# Editing an antibody against mono-oxygenase ydhR

Target, mono-oxygenase ydhR from Palleronia (possibly one domain of it): MHALIRFDTTDADAFLDAYASASERRDQAGLTQLQLWREQGTSAVWGLYDVADREKVAEWLSSETGLRNTLSGTEAHYLGTV

Starting antibody Fv: VH: QVQLQESGPGLVKPSETLSLTCTVSGGVSIRDFPSVGWIRQPPGKGLEWIGSIYYGGITNYNPSLKSRVTISVDTSKNQFSLKMNSMTAADTAVYYCARPWYLIIGLPNPRISNEIDYWGQGTLVTVSS VL: QSALTQPPSVSGAPGQRVAISCTGSSANIGANQWVHWYQQLPRTAPKLLIYGNKNRPSGVPDRFSGSQSGTSASLVITGLQPEDEADYFCQSWDNSLEAIVFGTGTKVTVL

This is the structural model for those sequences.
Amino acid sequence: MHALIRFDTTDADAFLDAYASASERRDQAGLTQLQLWREQGTSAVWGLYDVADREKVAEWLSSETGLRNTLSGTEAHYLGTV
Amino acid sequence: QVQLQESGPGLVKPSETLSLTCTVSGGVSIRDFPSVGWIRQPPGKGLEWIGSIYYGGITNYNPSLKSRVTISVDTSKNQFSLKMNSMTAADTAVYYCARPWYLIIGLPNPRISNEIDYWGQGTLVTVSS
Amino acid sequence: QSALTQPPSVSGAPGQRVAISCTGSSANIGANQWVHWYQQLPRTAPKLLIYGNKNRPSGVPDRFSGSQSGTSASLVITGLQPEDEADYFCQSWDNSLEAIVFGTGTKVTVL
Repeated sequence: MHALIRFDTTDADAFLDAYASASERRDQAGLTQLQLWREQGTSAVWGLYDVADREKVAEWLSSETGLRNTLSGTEAHYLGTV
Repeated sequence: QVQLQESGPGLVKPSETLSLTCTVSGGVSIRDFPSVGWIRQPPGKGLEWIGSIYYGGITNYNPSLKSRVTISVDTSKNQFSLKMNSMTAADTAVYYCARPWYLIIGLPNPRISNEIDYWGQGTLVTVSS
Repeated sequence: QSALTQPPSVSGAPGQRVAISCTGSSANIGANQWVHWYQQLPRTAPKLLIYGNKNRPSGVPDRFSGSQSGTSASLVITGLQPEDEADYFCQSWDNSLEAIVFGTGTKVTVL
């Protein structure tokens, strides 16, 4: 199953540094990064992931304090194939 | 260190409008907050969320209060405010400004996290004749 | 009335374990919404104690723990200390109200 996550940031470079440092915790949450994009014209960062466990992903998003300091909000969508 | 401080009158007459301001300090801009909001607590009683304004200007108010409440942001002064019309004795409370977090997962039935990680000191507002 | 119900009070001696329940409904905790907890020391503002059901902010001792099951959540304090005497509130999101809701509050007394 896939997740599309928008990270609302005020400083995309600071977020991307913190994000790179969180790779082990993302792996433990069962996220496999398929794409990572910076939205043109804003500081938002988008990630597309293959997801093993919705509950672990939700826990990671709710608890990851290193990213939290670089974020103004987060929105995640779980996607199925049609 | 993010600091929030309420200011405004401590006494309001019945039927009048309450106007409170929250000043944000500690080297941060209110533009960087995920949201801002107001919570109140009648003396000796529990907490009641009044409303929040989110990144992008979207407002959400407690349904029981929304007809008399307006929350607004002034980024140039690093402040946000509460205006509450038609005050009664039941509105006597400590009023807190606050910074709720913002996490939304899964639509149309989203899982939402908006814990309040910063609180002002609170200001007592008494409504009496 | 309140969408989240807590016992009005609980008590324990120093070193003991106390538990505070937070009972919600299918519109909030039962809809898999997160539960957060606040500690309010006398004459002070509330302070975030637990977020996302079980996570502790920096500076909160590990004797505070949270859990969620079904339509309810629980805050547990182990090794109770005199400074834990305070009011404790749970918080969640209510889908029906489209609102932040707080629990009724629990006073913890250290004997």

The site spans the target's helical residues from R54 to R68, the strand S72–Y78, and nearby D8, T9, T10 and L71. Antibody residues are marked VH or VL and numbered sequentially along each chain. Every structure and effect here is computed, and none has been confirmed by experiment. Each mutant is compared with the parent sequence, the best design up to that point.

## 1. VH I104→T + VL W34→T

Problem: What do VH I104→T in CDR-H3 and VL W34→T in the framework do together?

Solution: Predicted affinity falls sharply, so neither is kept. In the parent, VH I104 forms backbone hydrogen bonds with target T74 and A76, while VL W34 rests against target A58 and S62. The mutant cannot be placed reliably. Smaller, polar threonines may sacrifice packing, but the two effects cannot be separated.

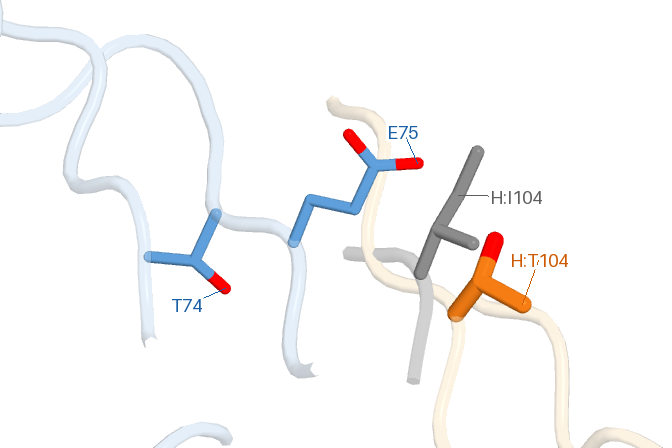
VH I104→T near target T74 and E75, with the old side chain gray, the new one orange and target residues blue. Only one of the repeated predictions is pictured each time, with dashes for its possible hydrogen bonds; the discussion ignores those that don't recur across predictions.

## 2. VL Y51→D

Problem: How does VL Y51→D in CDR-L2 fare?

Solution: It is predicted to impair binding and is dropped. The tyrosine lies against target R68, whereas the aspartate mutant has no dependable pose. An opposite charge apparently cannot replace a ring beside this arginine.

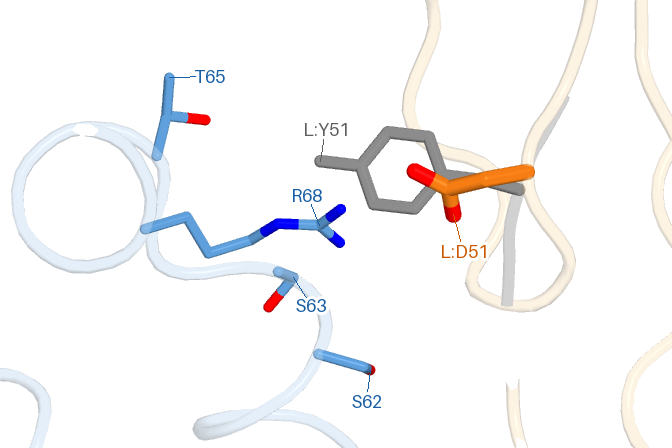
VL Y51→D near target S62, S63, T65 and R68.

## 3. VH I105→Y

Problem: What follows from VH I105→Y in CDR-H3?

Solution: The mutant is a far poorer predicted binder, and the parent stays. Isoleucine nestles among target A58, L61, A76 and Y78, between helix and strand. With tyrosine the docking is uncertain, perhaps because the ring is too bulky.

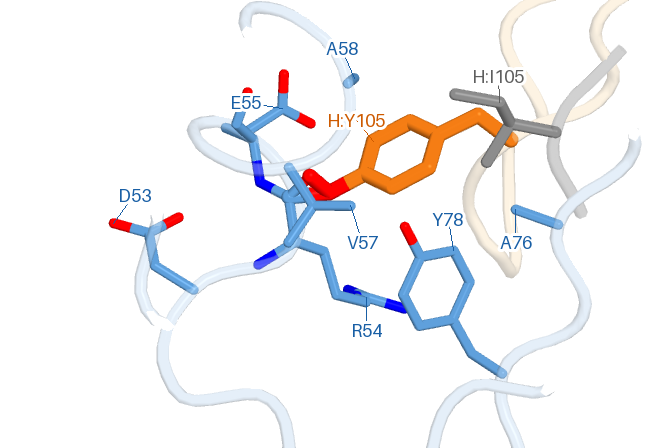
VH I105→Y near target A58, A76 and Y78.

## 4. VH I104→L

Problem: What is the effect of VH I104→L?

Solution: Predicted binding is essentially unchanged, so isoleucine remains. Leucine keeps the backbone bonds to target T74 and A76 and adds contact with target E75. VH W101 gains a hydrogen bond to target L71, while VH I105 loses target L61. Main-chain pairing probably explains why either side chain serves.

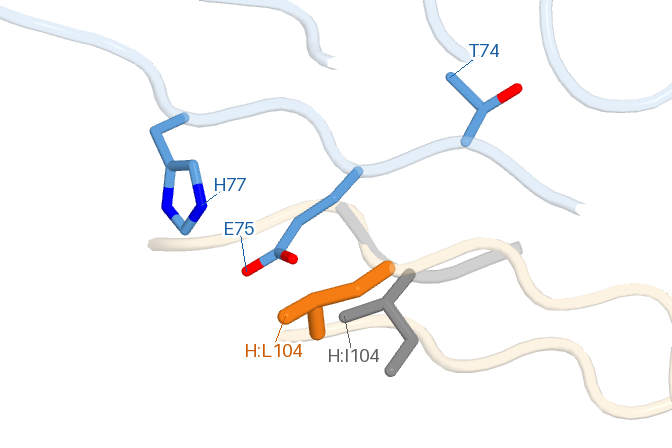
VH I104→L near target T74, E75 and H77.

## 5. VH W101→I

Problem: What happens with VH W101→I in CDR-H3?

Solution: The edit is predicted to destabilize the complex severely and is discarded. Tryptophan covers target R68 and L71, but isoleucine yields no trustworthy arrangement. A flat aromatic face may suit the arginine better than a branched chain.

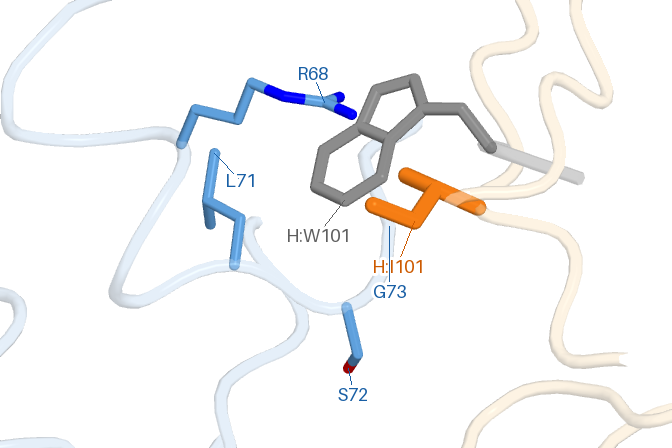
VH W101→I near target R68, L71, S72 and G73.

## 6. VH D32→G + VH W101→F

Problem: How does VH D32→G in CDR-H1 fare alongside VH W101→F?

Solution: Predicted affinity rises, and this mutant becomes the parent. Aspartate only grazes target T10 and S72, while glycine forms a backbone hydrogen bond to that serine. Phenylalanine keeps target R68 and L71 and adds target S72 and G73. VH F33 also meets target T10. Either edit could be responsible.

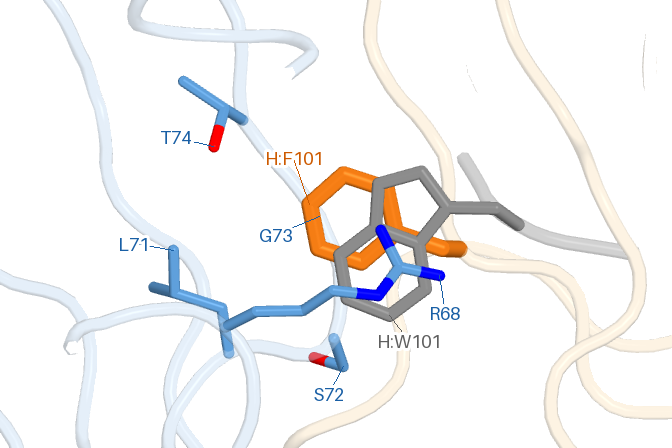
VH W101→F near target R68, L71, S72 and G73.

## 7. VH G32→S

Problem: What does VH G32→S change?

Solution: Predicted binding is reduced, so glycine stays. The backbone bond to target S72 survives, but VH F33 loses target T10. Glycine may permit a loop shape that serine disfavors.

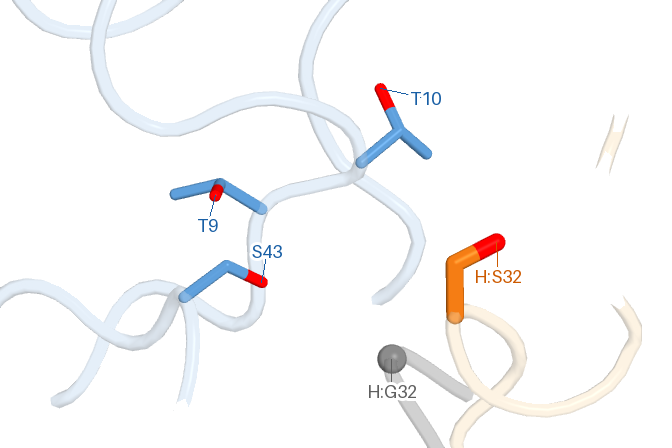
VH G32→S near target T9, T10 and S43.

## 8. VH G106→K

Problem: What comes of VH G106→K in CDR-H3?

Solution: It is predicted to improve binding and is carried forward. Lysine preserves glycine's backbone bond to target A76 and lays its side chain against target E75 and H77. VH L107 gains target Y78, although VH I105 loses target A76. The added packing plausibly helps; the charge may suit the glutamate, but no salt bridge appears.

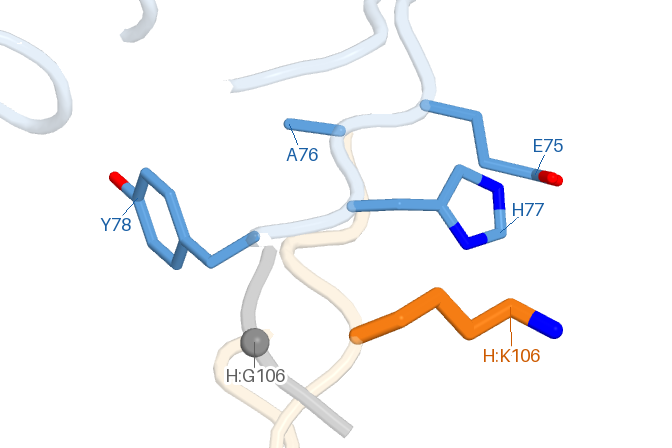
VH G106→K near target E75, A76, H77 and Y78.

## 9. VH I105→R

Problem: How does the complex respond to VH I105→R?

Solution: Predicted affinity drops steeply, and the edit is set aside. Isoleucine contacts target A58, L61 and Y78, whereas the arginine mutant has no convincing placement. A long, charged side chain probably fits this nonpolar patch poorly.

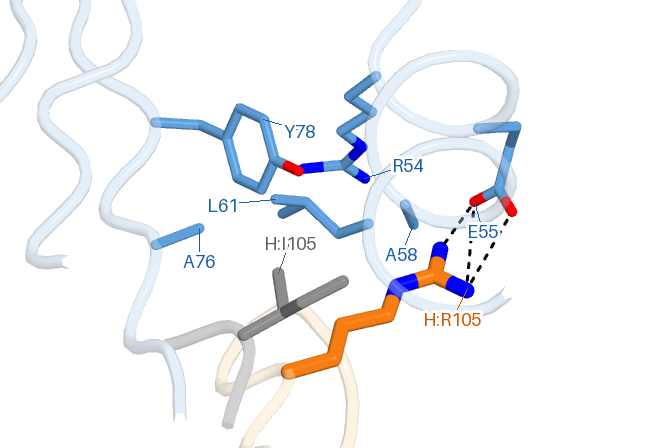
VH I105→R near target A58, L61, A76 and Y78.

## 10. VH P34→L + VH F101→W

Problem: What results from VH P34→L in CDR-H1 with VH F101→W?

Solution: The pair makes a poorer predicted binder and is not kept. Proline sits against target D8 and S72, which leucine merely brushes. Tryptophan retains target R68, L71 and S72 and bonds to the leucine's backbone, but loses target G73. The VH D117 salt bridge to target R68 also disappears, as does packing by VH F33 and VH I105 on target T10 and L61, respectively. Neither edit can be blamed alone.

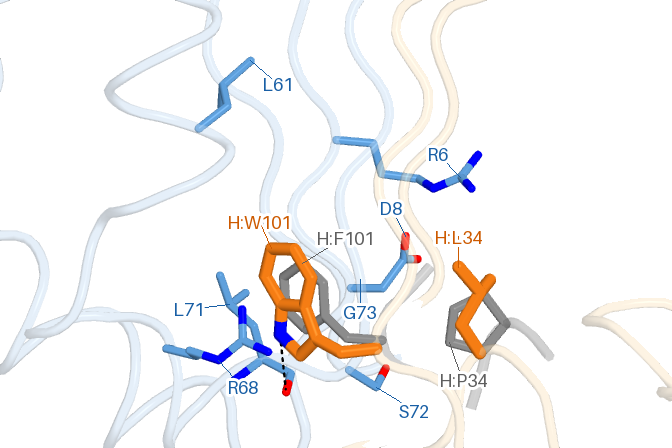
VH P34→L + VH F101→W near target D8, R68, L71 and S72.

## 11. VH R99→Q

Problem: Where does VH R99→Q in CDR-H3 lead?

Solution: Predicted affinity falls, leaving the parent in place. Arginine presses against target S72, which the shorter glutamine hardly reaches. Lost reach or charge may matter, possibly through the loop's shape.

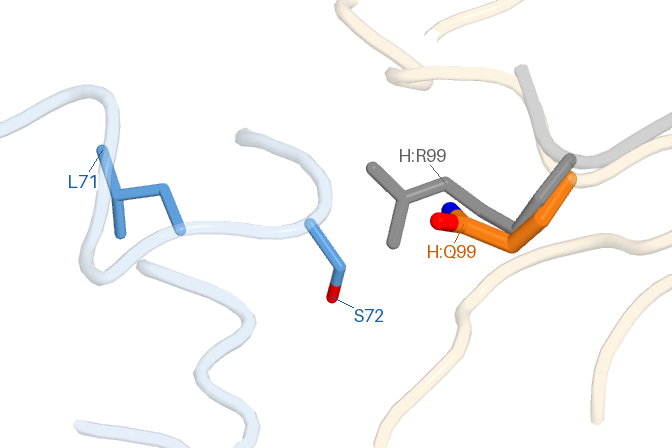
VH R99→Q near target L71 and S72.

## 12. VH I105→Q

Problem: What does VH I105→Q do?

Solution: Predicted binding is greatly reduced, so isoleucine is retained. Glutamine touches target A58 and bonds to its backbone, but gives up target L61 and Y78. Despite new contacts elsewhere, the VH R111 salt bridge to target E55 and the VL W34 hydrogen bond to target S62 vanish. Together with tyrosine and arginine, this suggests a need for a compact, nonpolar side chain.

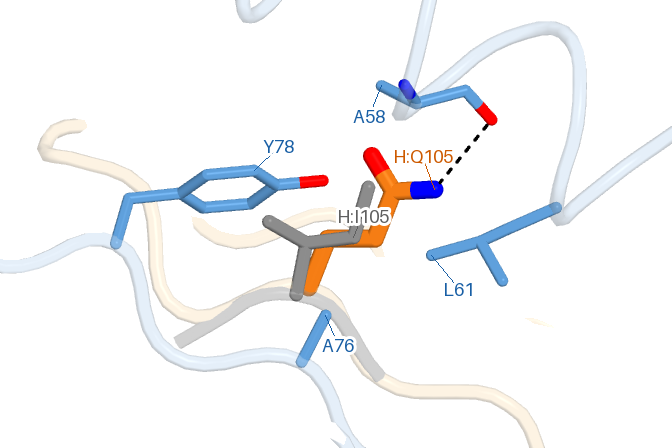
VH I105→Q near target A58, L61, A76 and Y78.

## 13. VH P100→S

Problem: How does VH P100→S in CDR-H3 turn out?

Solution: The edit is predicted to stabilize the complex and enters the parent sequence. Proline skims target S72, and serine has no consistent target contact. VH Y55 in CDR-H2 gains target D8 and S72, while VH F33, VH P34 and VH R99 lose target T10, D8 and S72, respectively. The benefit seems indirect, perhaps from loops resettling once proline's constraint is gone.

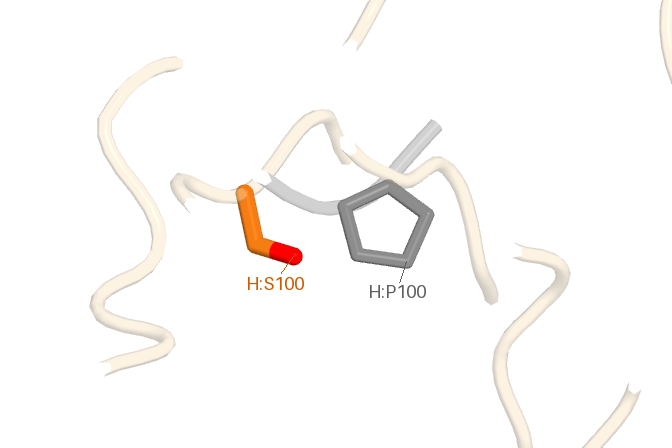
VH P100→S, with no target residue close enough to draw.

## 14. VH E115→D

Problem: What is the outcome of VH E115→D in CDR-H3?

Solution: It is predicted to impair binding, and glutamate stays. Both acids form a salt bridge with target R68. VH F101 and VH Y102 gain contacts, but VH Y55 loses target S72 and VL W34 loses target A58. The shorter acid may shift the antibody to preserve the bridge.

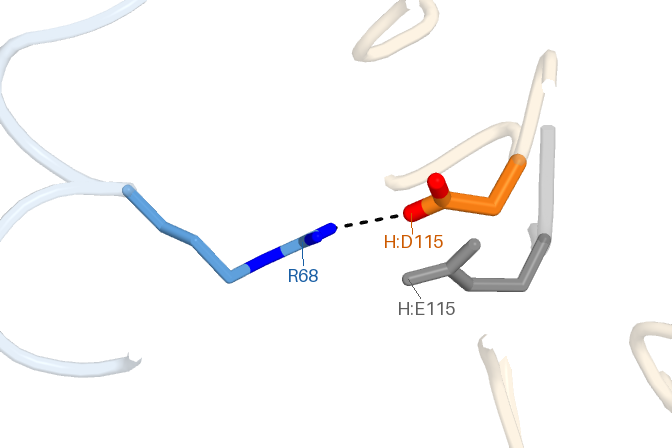
VH E115→D beside target R68.

## 15. VH E115→D + VL E98→R

Problem: What happens when VH E115→D accompanies VL E98→R in CDR-L3?

Solution: Predicted binding is reduced, so both are dropped. The bridge to target R68 persists, and neither residue at VL 98 steadily contacts the target. VH F101 gains packing, but VH Y55 loses target D8 and S72, and VL W34 loses target A58. This resembles the aspartate edit alone, with no evident rescue by the charge reversal.

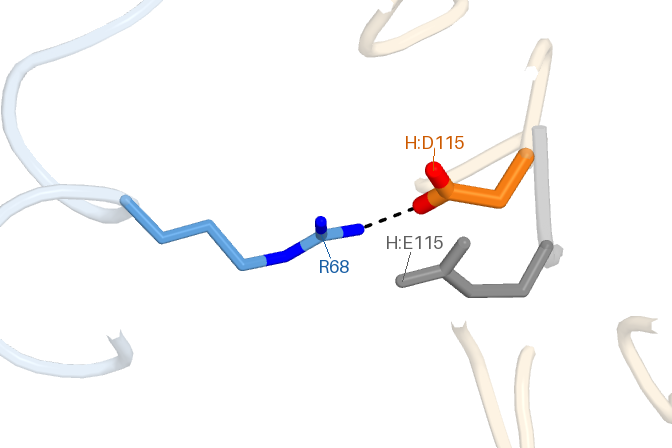
VH E115→D beside target R68, in the double mutant.

## What this target wants

The best design carries VH D32→G + P100→S + W101→F + G106→K. It is a far better predicted binder than the start, with a confidently modelled interface.

Final sequence: VH: QVQLQESGPGLVKPSETLSLTCTVSGGVSIRGFPSVGWIRQPPGKGLEWIGSIYYGGITNYNPSLKSRVTISVDTSKNQFSLKMNSMTAADTAVYYCARSFYLIIKLPNPRISNEIDYWGQGTLVTVSS VL: QSALTQPPSVSGAPGQRVAISCTGSSANIGANQWVHWYQQLPRTAPKLLIYGNKNRPSGVPDRFSGSQSGTSASLVITGLQPEDEADYFCQSWDNSLEAIVFGTGTKVTVL

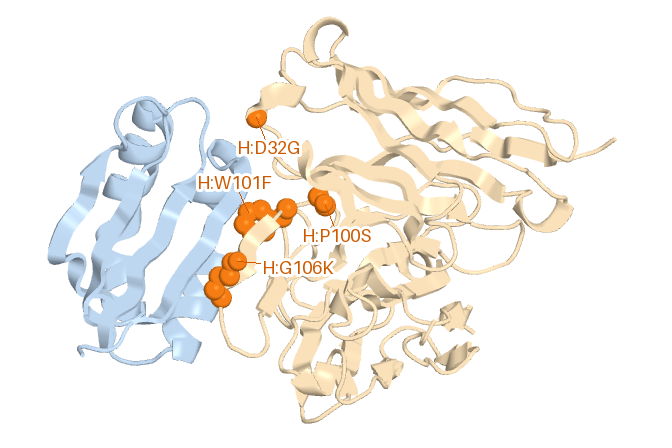
The final complex, with the target pale blue, the antibody pale orange and changed side chains as orange spheres.

The predictions favor a CDR-H3 whose backbone, at VH 102, 104 and 106, pairs with target T74 and A76. Along it, they favor isoleucine at VH 105 against target A58 and Y78, isoleucine or leucine at VH 104, and lysine at VH 106 over target E75 and H77. Around target R68, they prefer an aromatic ring at VH 101, glutamate at VH 115 and tyrosine at VL 51. Glycine at VH 32, arginine at VH 99 and serine at VH 100 are also favored, possibly for loop shape.

Packing by VH L103 and VL W34 remains in the final model, as do the salt bridges from VH R111 to target E55 and VL K54 to target E59, though none is tested alone. The predictions argue against bulky or polar residues at VH 105, removing the rings near target R68, and shortening the acid at VH 115.